# Side-chain substitutions in a minibinder against a DUF2764 protein

The target was a DUF2764 domain-containing protein from an Omnitrophica bacterium.

Target sequence: MDKYYYFVAQLPALEFGQNTYITREYFLSQAQTWLGRRDFSLLLEADINNFSFGETKKALKEYREFEFNLRKGISLLRKPAGHAASEGKTDFLKQVVTQGSPLDIEKRLLEIRWKFIEEKEAGHYFDLEFLILYFLKLQILEVLFTFNKEKGTVVFDKFCEISIGVNI

Starting binder sequence: GYTRADVIAEATAFLEEMFPGASKEKIEAAVEKLIDENPEVKKLAAYYMGEDVSGSDDEEAEEEAYLQGYPLYYKIISTIVNN

A model of the two together, with the target as the first chain:
Amino acid sequence: MDKYYYFVAQLPALEFGQNTYITREYFLSQAQTWLGRRDFSLLLEADINNFSFGETKKALKEYREFEFNLRKGISLLRKPAGHAASEGKTDFLKQVVTQGSPLDIEKRLLEIRWKFIEEKEAGHYFDLEFLILYFLKLQILEVLFTFNKEKGTVVFDKFCEISIGVNI
Amino acid sequence: GYTRADVIAEATAFLEEMFPGASKEKIEAAVEKLIDENPEVKKLAAYYMGEDVSGSDDEEAEEEAYLQGYPLYYKIISTIVNN
Repeated sequence: MDKYYYFVAQLPALEFGQNTYITREYFLSQAQTWLGRRDFSLLLEADINNFSFGETKKALKEYREFEFNLRKGISLLRKPAGHAASEGKTDFLKQVVTQGSPLDIEKRLLEIRWKFIEEKEAGHYFDLEFLILYFLKLQILEVLFTFNKEKGTVVFDKFCEISIGVNI
Repeated sequence: GYTRADVIAEATAFLEEMFPGASKEKIEAAVEKLIDENPEVKKLAAYYMGEDVSGSDDEEAEEEAYLQGYPLYYKIISTIVNN
């Protein structure tokens, strides 16, 4: 059911690799005012960092399965050769994780997640499932922005002095 | 398969891109300490080495274990920046 026409109409379009002015905090604060208590609770379950496993919408269930298969596939690629029983299932992923720098690889993995979410948006326009998928995309951009933001050595050197006792 | 040394080398290369000008030796030391002492980083590093992170034969428990962490490099960066 398309309950959230007005809220969705206010949201900026998200594009992979483009900065957005909408933050997680702003999005959730707005969602809390527009969504009923149950729908907002279901939206909060779409946390890439800490998934819940209760009953939820189809879009989130499909994303969790996709994310699980992605993480397990990477883990299987890193096992000793004698344990590669599923190696054939991960051949395309092997190509993804063996090319480029570690940063390039992580960005490519983010784009793979993004493309999966865009496929699941089909048929969802102004409903809770659209908002769930939107929130997942916002979290992907949050990670990407963190990777792209320039950081000075002062932050790193301070961490070393406080946490590991190593001077510059 | 990936070893602890391989994970350290990859994380070091990643952090060298994120903190240009930082000493490679200090980055390696920081990565080693995080993998050994930070519970979340330790769990994610095991994931990257292909270790069984669930500790259970149950398929449902395995899915939950893989989904409880965030990617290793994002966790490392967040830990360094927010310290």

All structures and outcomes described here were computed predictions, and none was tested at the bench.

## Helix 1 and its neighbours

The first candidate changed binder Glu10 to Gln and Glu17 to Asp, and the predicted consequence was a loss in binding. Neutral Gln10 gave up the salt bridge to target Arg78, while Asp17 kept the contacts with target Ser101 and Leu103 and added a hydrogen bond to the Leu103 backbone. Binder Glu62 also lost its contacts, including a salt bridge to target Lys72. The missing charge pairs may have outweighed the new bond.

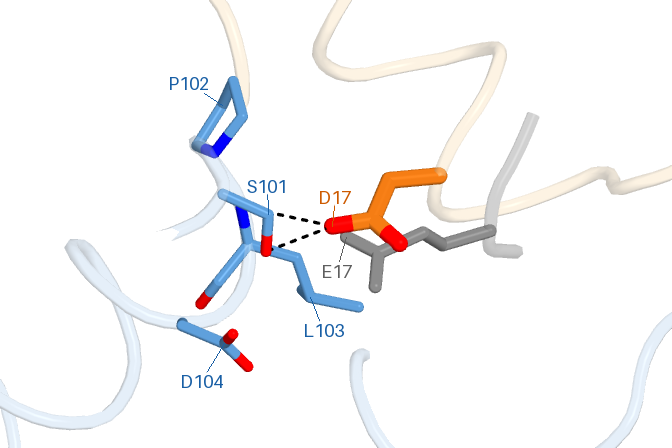
Binder Glu17 to Asp, with the old side chain gray, the new one orange, and target Ser101, Pro102, Leu103 and Asp104 blue. Throughout, dashed lines are the polar contacts of just the one model drawn; the description keeps to bonds found in a majority of the models.

With Glu10 to Asp, Phe14 to Gly, Tyr47 to Leu and Glu62 to Asp, the binder was expected to bind more weakly than the parent sequence, meaning the best design so far. No reliable complex emerged. Phe14 had covered target Pro102, Leu103, Glu106 and Phe147, so removing its ring was a plausible cause, though not an isolated one.

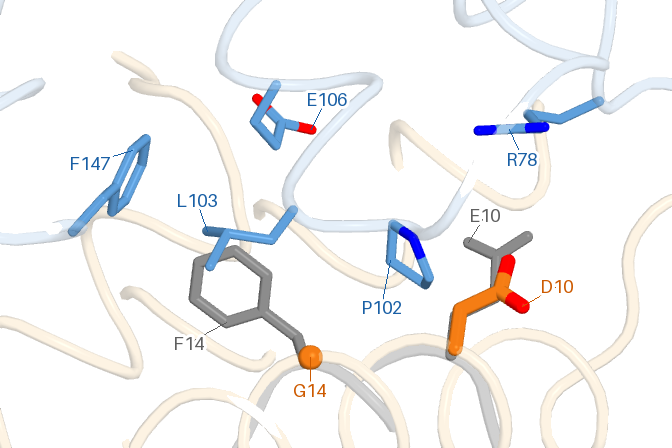
Binder Phe14 to Gly and Glu10 to Asp, near target Arg78, Pro102, Leu103 and Phe147.

Given Met18 to Tyr, Glu64 to Arg, Tyr66 to Asp and Tyr74 to Leu, the binder was predicted to bind far worse. Its placement became uncertain, leaving only the old contacts as evidence. Tyr66 had lain against target Phe68, Arg71, Lys72 and Ser75, and Tyr74 against target Val143, Thr146 and Phe147. Smaller replacements probably could not cover those surfaces.

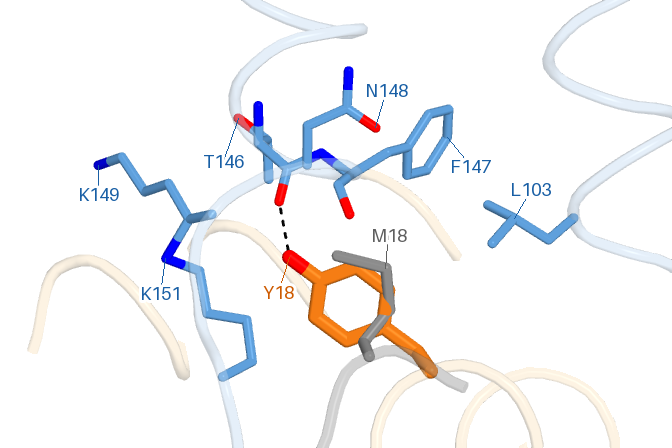
Binder Met18 to Tyr, near target Leu103, Phe147 and Lys151.

## Around target Phe156

Ile27 to Leu, Ala29 to Ser, Ala30 to Lys and Tyr48 to Ala brought a large predicted loss, with no dependable binding geometry. Ile27 and Ala30 had both touched target Phe156, and a long, charged lysine may have fitted poorly where alanine sat. Ala48 also lacked the side chain that had met target Arg78 and Glu106.

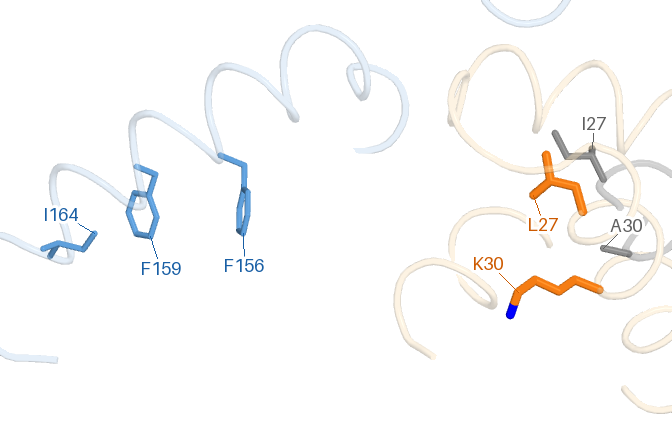
Binder Ala30 to Lys and Ile27 to Leu, near target Phe156, Phe159 and Ile164.

The candidate carrying Tyr2 to Phe and Phe19 to Lys was expected to bind far more weakly and could not be placed with confidence. Position 2, previously against target Arg78, stayed aromatic. The likelier cause was Lys19, which replaced a ring beside target Lys151 and Phe156 with a potentially repelling positive charge.

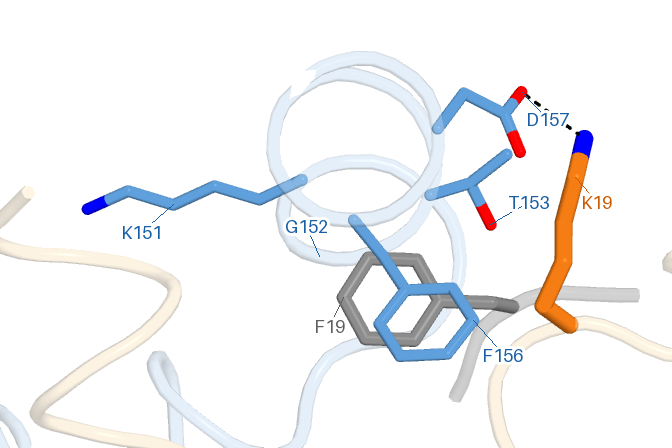
Binder Phe19 to Lys, near target Lys151 and Phe156.

## Helix 4 beside target Phe53

Given Val41 to Ile and Glu64 to Lys, the binder was predicted to bind better, and this became the parent sequence. Position 41 had no stable target contact in either form, and position 64 rested on target Phe53 with either charge. Elsewhere, binder Phe19 reached target Val155, and binder Gly69 gained a hydrogen bond between its backbone and that of target Asn49. The substituted residues' own contacts did not explain the gain.

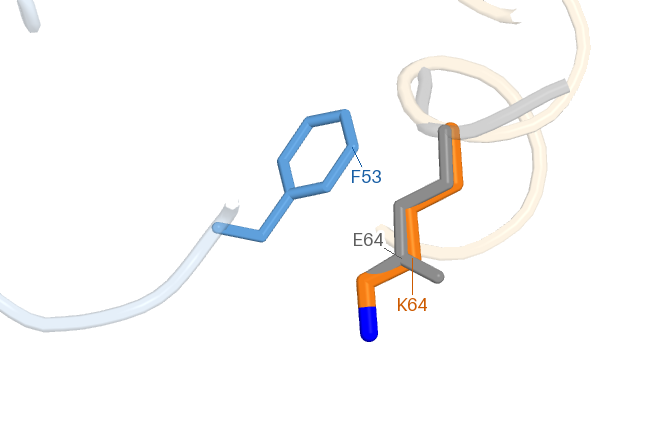
Binder Glu64 to Lys, beside target Phe53.

## Helix 1 and the interface loops

For Ala13 to Val with Phe14 to Gly, the computed result was a large loss in binding. Val13 did not retain alanine's contact with target Pro102, and Gly14 merely grazed that proline, abandoning target Leu103, Glu106 and Phe147. New contacts from binder Tyr73 and Ile77 evidently did not compensate. Both candidates containing Gly14 had now fallen behind, suggesting that this largely hydrophobic patch needed a bulky partner.

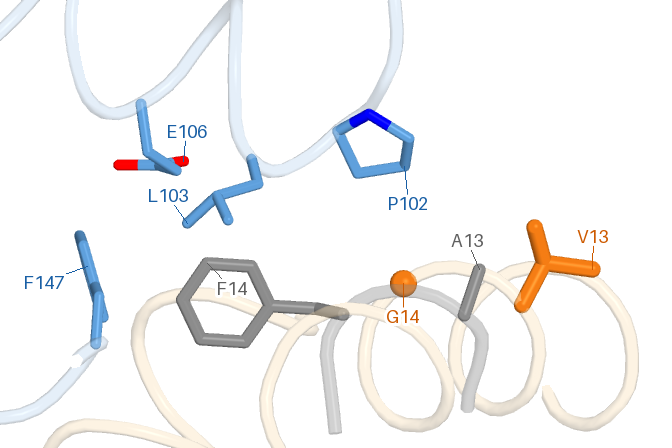
Binder Phe14 to Gly and Ala13 to Val, near target Pro102, Leu103, Glu106 and Phe147.

A candidate combining Phe19 to Tyr, Glu62 to Asp, Gly69 to Pro and Tyr70 to Ile was expected to bind less tightly. Asp62 preserved the salt bridge to target Lys72, but Tyr19 traded target Lys151 and Val155 for Gly152. Pro69, which has no amide hydrogen to donate, lost the backbone bond to target Asn49. The smaller Ile70 no longer reached target Ile48 or Val143. Any of these losses could have contributed.

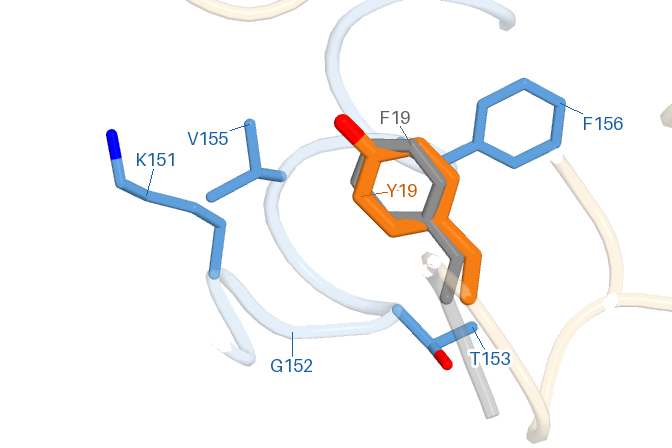
Binder Phe19 to Tyr, near target Lys151, Gly152, Val155 and Phe156.

With Phe19 to Gln, Leu67 to Ala, Gln68 to Leu and Tyr74 to Trp, the binder was predicted to bind far worse, and its new contacts could not be established. Leu67 had nestled among target Phe51, Phe53 and Phe68, a space alanine would probably underfill. Polar Gln19 and bulkier Trp74 may also have disturbed packing.

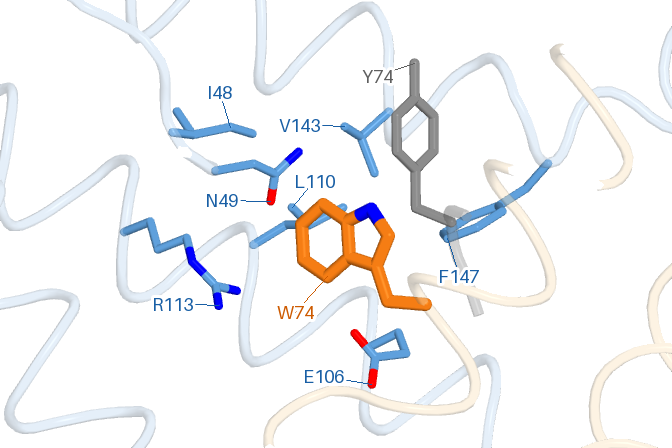
Binder Tyr74 to Trp, near target residues including Val143 and Phe147.

Gly21 to Leu and Ala22 to His produced a predicted loss in binding. Both new side chains touched target Thr153, and His22 hydrogen-bonded to target Asp157 while staying against Phe156. However, binder Phe19 lost target Val155, and binder Tyr70 lost target Val143. The added loop contacts may have come at the expense of more useful hydrophobic ones.

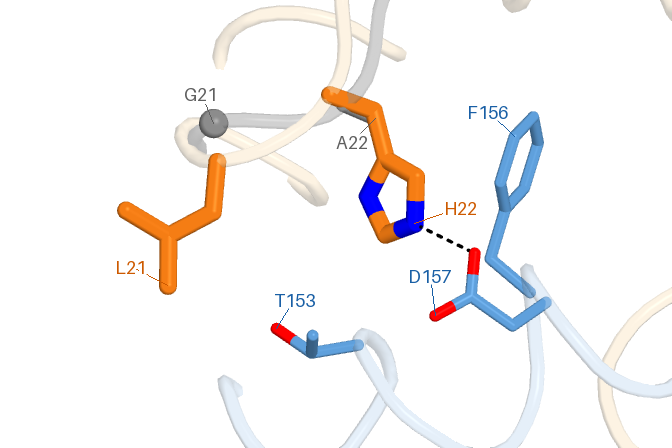
Binder Ala22 to His and Gly21 to Leu, near target Thr153, Phe156 and Asp157.

## Helices 1 and 5 around target Phe147

The candidate with Ala13 to Glu, Met18 to Ile, Ile77 to Leu and Val81 to Ile was expected to bind more tightly and became the parent sequence. Glu13 still touched target Pro102, and Ile18 kept target Leu103, Phe147 and Lys151. Leu77 added target Phe147 to its contact with Thr146, while Ile81 added target Val155 alongside Lys151. Fuller hydrophobic packing plausibly helped, although binder Lys26 lost a salt bridge to target Asp157.

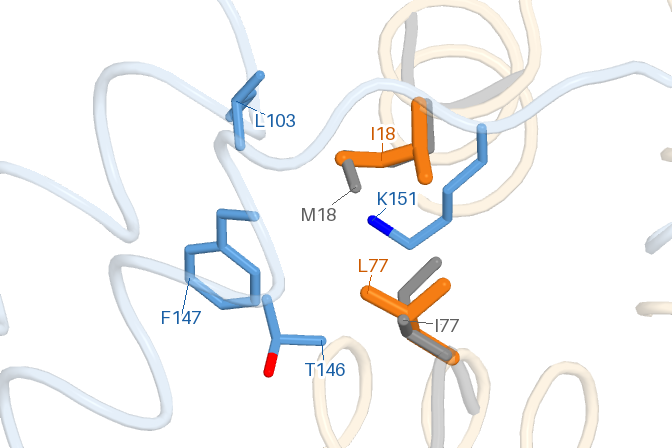
Binder Met18 to Ile and Ile77 to Leu, near target Leu103, Thr146, Phe147 and Lys151.

## Contacts along helices 2 and 4

Given Ile27 to Lys, Lys33 to Ala, Leu44 to Ala and Tyr73 to Leu, the binder was predicted to bind better, and all four entered the parent sequence. Lys27 still lay on target Phe156, Ala33 kept target Ile164 but not Ile168, and Leu73 stayed against target Glu106. Position 44 made no lasting target contact before or after.

Binder Lys26 regained its salt bridge to target Asp157, whereas binder Phe14 and Tyr48 lost their contacts with target Glu106. This mixed exchange offered no clear explanation.

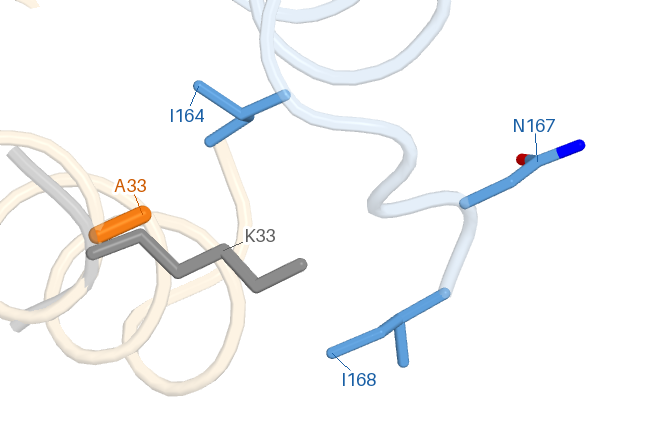
Binder Lys33 to Ala, near target Ile164, Asn167 and Ile168.

Lys26 to Glu, Lys27 to Ile, Glu63 to Ala and Tyr66 to Val led to a large computed loss in binding. The binder shifted, and none of these positions held a stable target contact. Glu26 may have been repelled by target Asp157, and valine probably could not replace the Tyr66 ring against target Phe68 and its neighbours. Ile27 was a less likely cause, having served in earlier parent sequences.

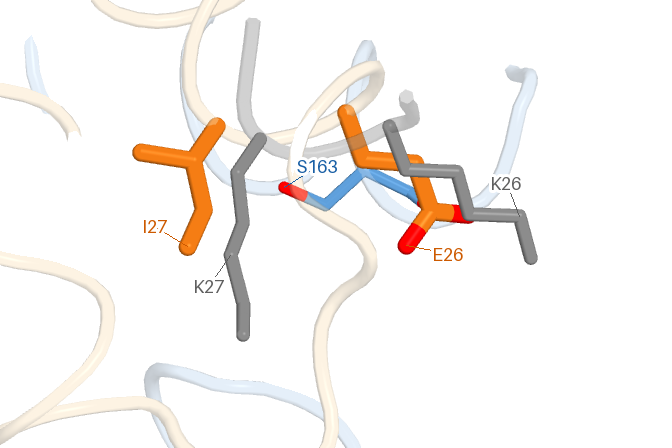
Binder Lys26 to Glu and Lys27 to Ile, with target Ser163 and the old binder superimposed on the new pose.

With Glu13 to Asp, Ile18 to Tyr, Glu51 to Tyr and Leu67 to Ile, much weaker binding was expected. Asp13 only brushed target Pro102, and Tyr51 found no steady partner, although Tyr18 kept its neighbours and hydrogen-bonded to the backbone of target Phe147. Ile67 retained target Phe51, Phe53 and Phe68 but lost packing against Arg64, Glu67 and Arg71. Isoleucine branches closer to the backbone than leucine, so shape may have mattered even at equal size.

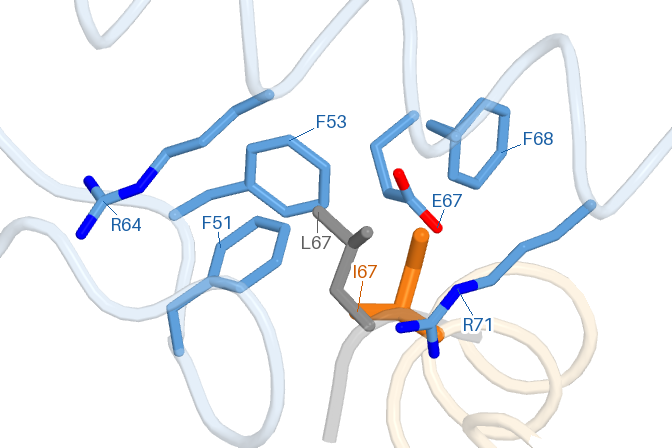
Binder Leu67 to Ile, among target Phe51, Phe53, Arg64, Glu67, Phe68 and Arg71.

## The edges of the interface

Given Glu13 to Gln, Glu17 to Arg, Ala33 to Leu and Asn83 to Lys, the binder was predicted to bind far worse, with no trustworthy arrangement on the target. Glu17 had hydrogen-bonded to target Ser101 and the Leu103 backbone, and Asn83 to target Ser163. Arginine and lysine side chains donate hydrogen bonds rather than accept them, which may have unsettled both sites.

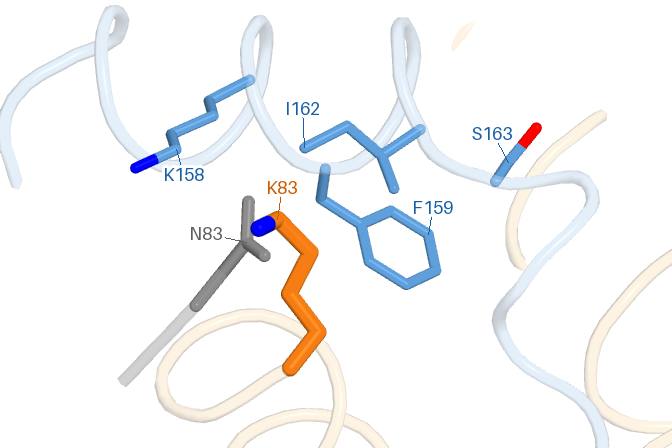
Binder Asn83 to Lys, near target Lys158, Phe159, Ile162 and Ser163.

For Ala22 to Leu, Met49 to Phe, Pro71 to Phe and Thr79 to Val, the modelled consequence was a large loss in binding. Ala22 had sat against target Thr153 and Phe156, while the others had only skimmed the target. Added bulk or an altered loop shape might have been responsible, but the complex was too uncertain to tell.

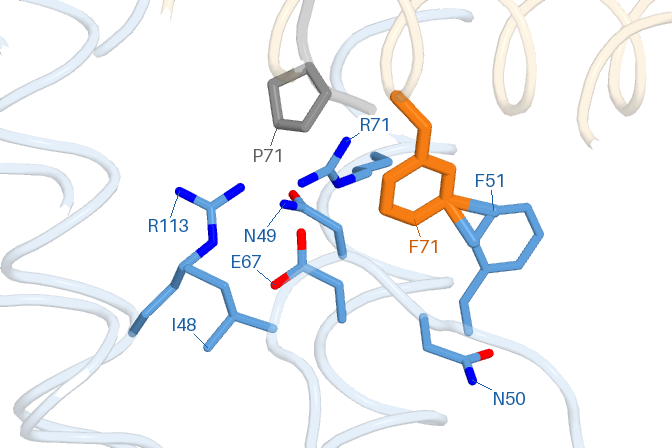
Binder Pro71 to Phe, near target Asn49, Phe51, Arg71 and Arg113.

## The interface as a whole

The best design was the parent sequence formed when Lys27, Ala33, Ala44 and Leu73 joined the earlier Ile41, Lys64, Glu13, Ile18, Leu77 and Ile81. It was predicted to bind far better than the starting binder, with a confidently modelled interface.

Final binder sequence: GYTRADVIAEATEFLEEIFPGASKEKKEAAVEALIDENPEIKKAAAYYMGEDVSGSDDEEAEEKAYLQGYPLLYKILSTIINN

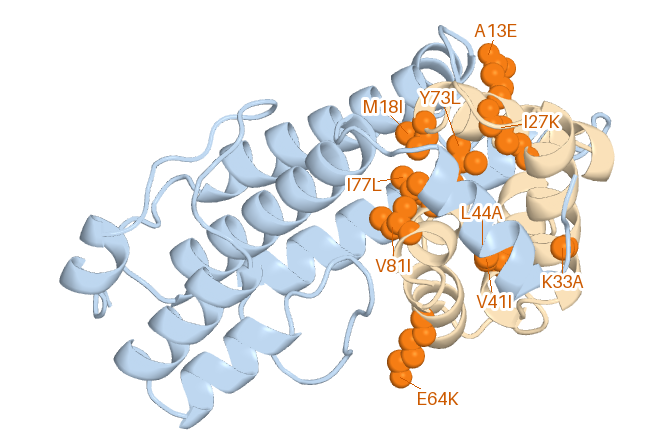
The final complex, with the target pale blue, the binder pale orange and side chains that differ from the start as orange spheres.

Because substitutions always came in groups, preferences at single positions remained inferences. The predictions favored keeping large hydrophobic anchors on the binder: Phe14 against target Pro102, Leu103 and Phe147; Phe19 against target Lys151, Val155 and Phe156; Tyr66 and Leu67 around target Phe68 and Arg71; and Tyr74 against target Val143, Thr146 and Phe147. Around these, they favored aliphatic Ile18, Leu77 and Ile81, with small alanines at positions 22 and 30 beside target Phe156.

The favored polar pairings were binder Glu17 with target Ser101, binder Lys26 with target Asp157, binder Glu62 with target Lys72, and binder Asn83 with target Ser163. Binder positions 27 and 64 accepted lysine against target aromatic rings. The predictions disfavored candidates that shrank or charged the anchors, reversed the charge at position 17 or 26, or enlarged the loop residues at 21 and 22, even when that added a hydrogen bond.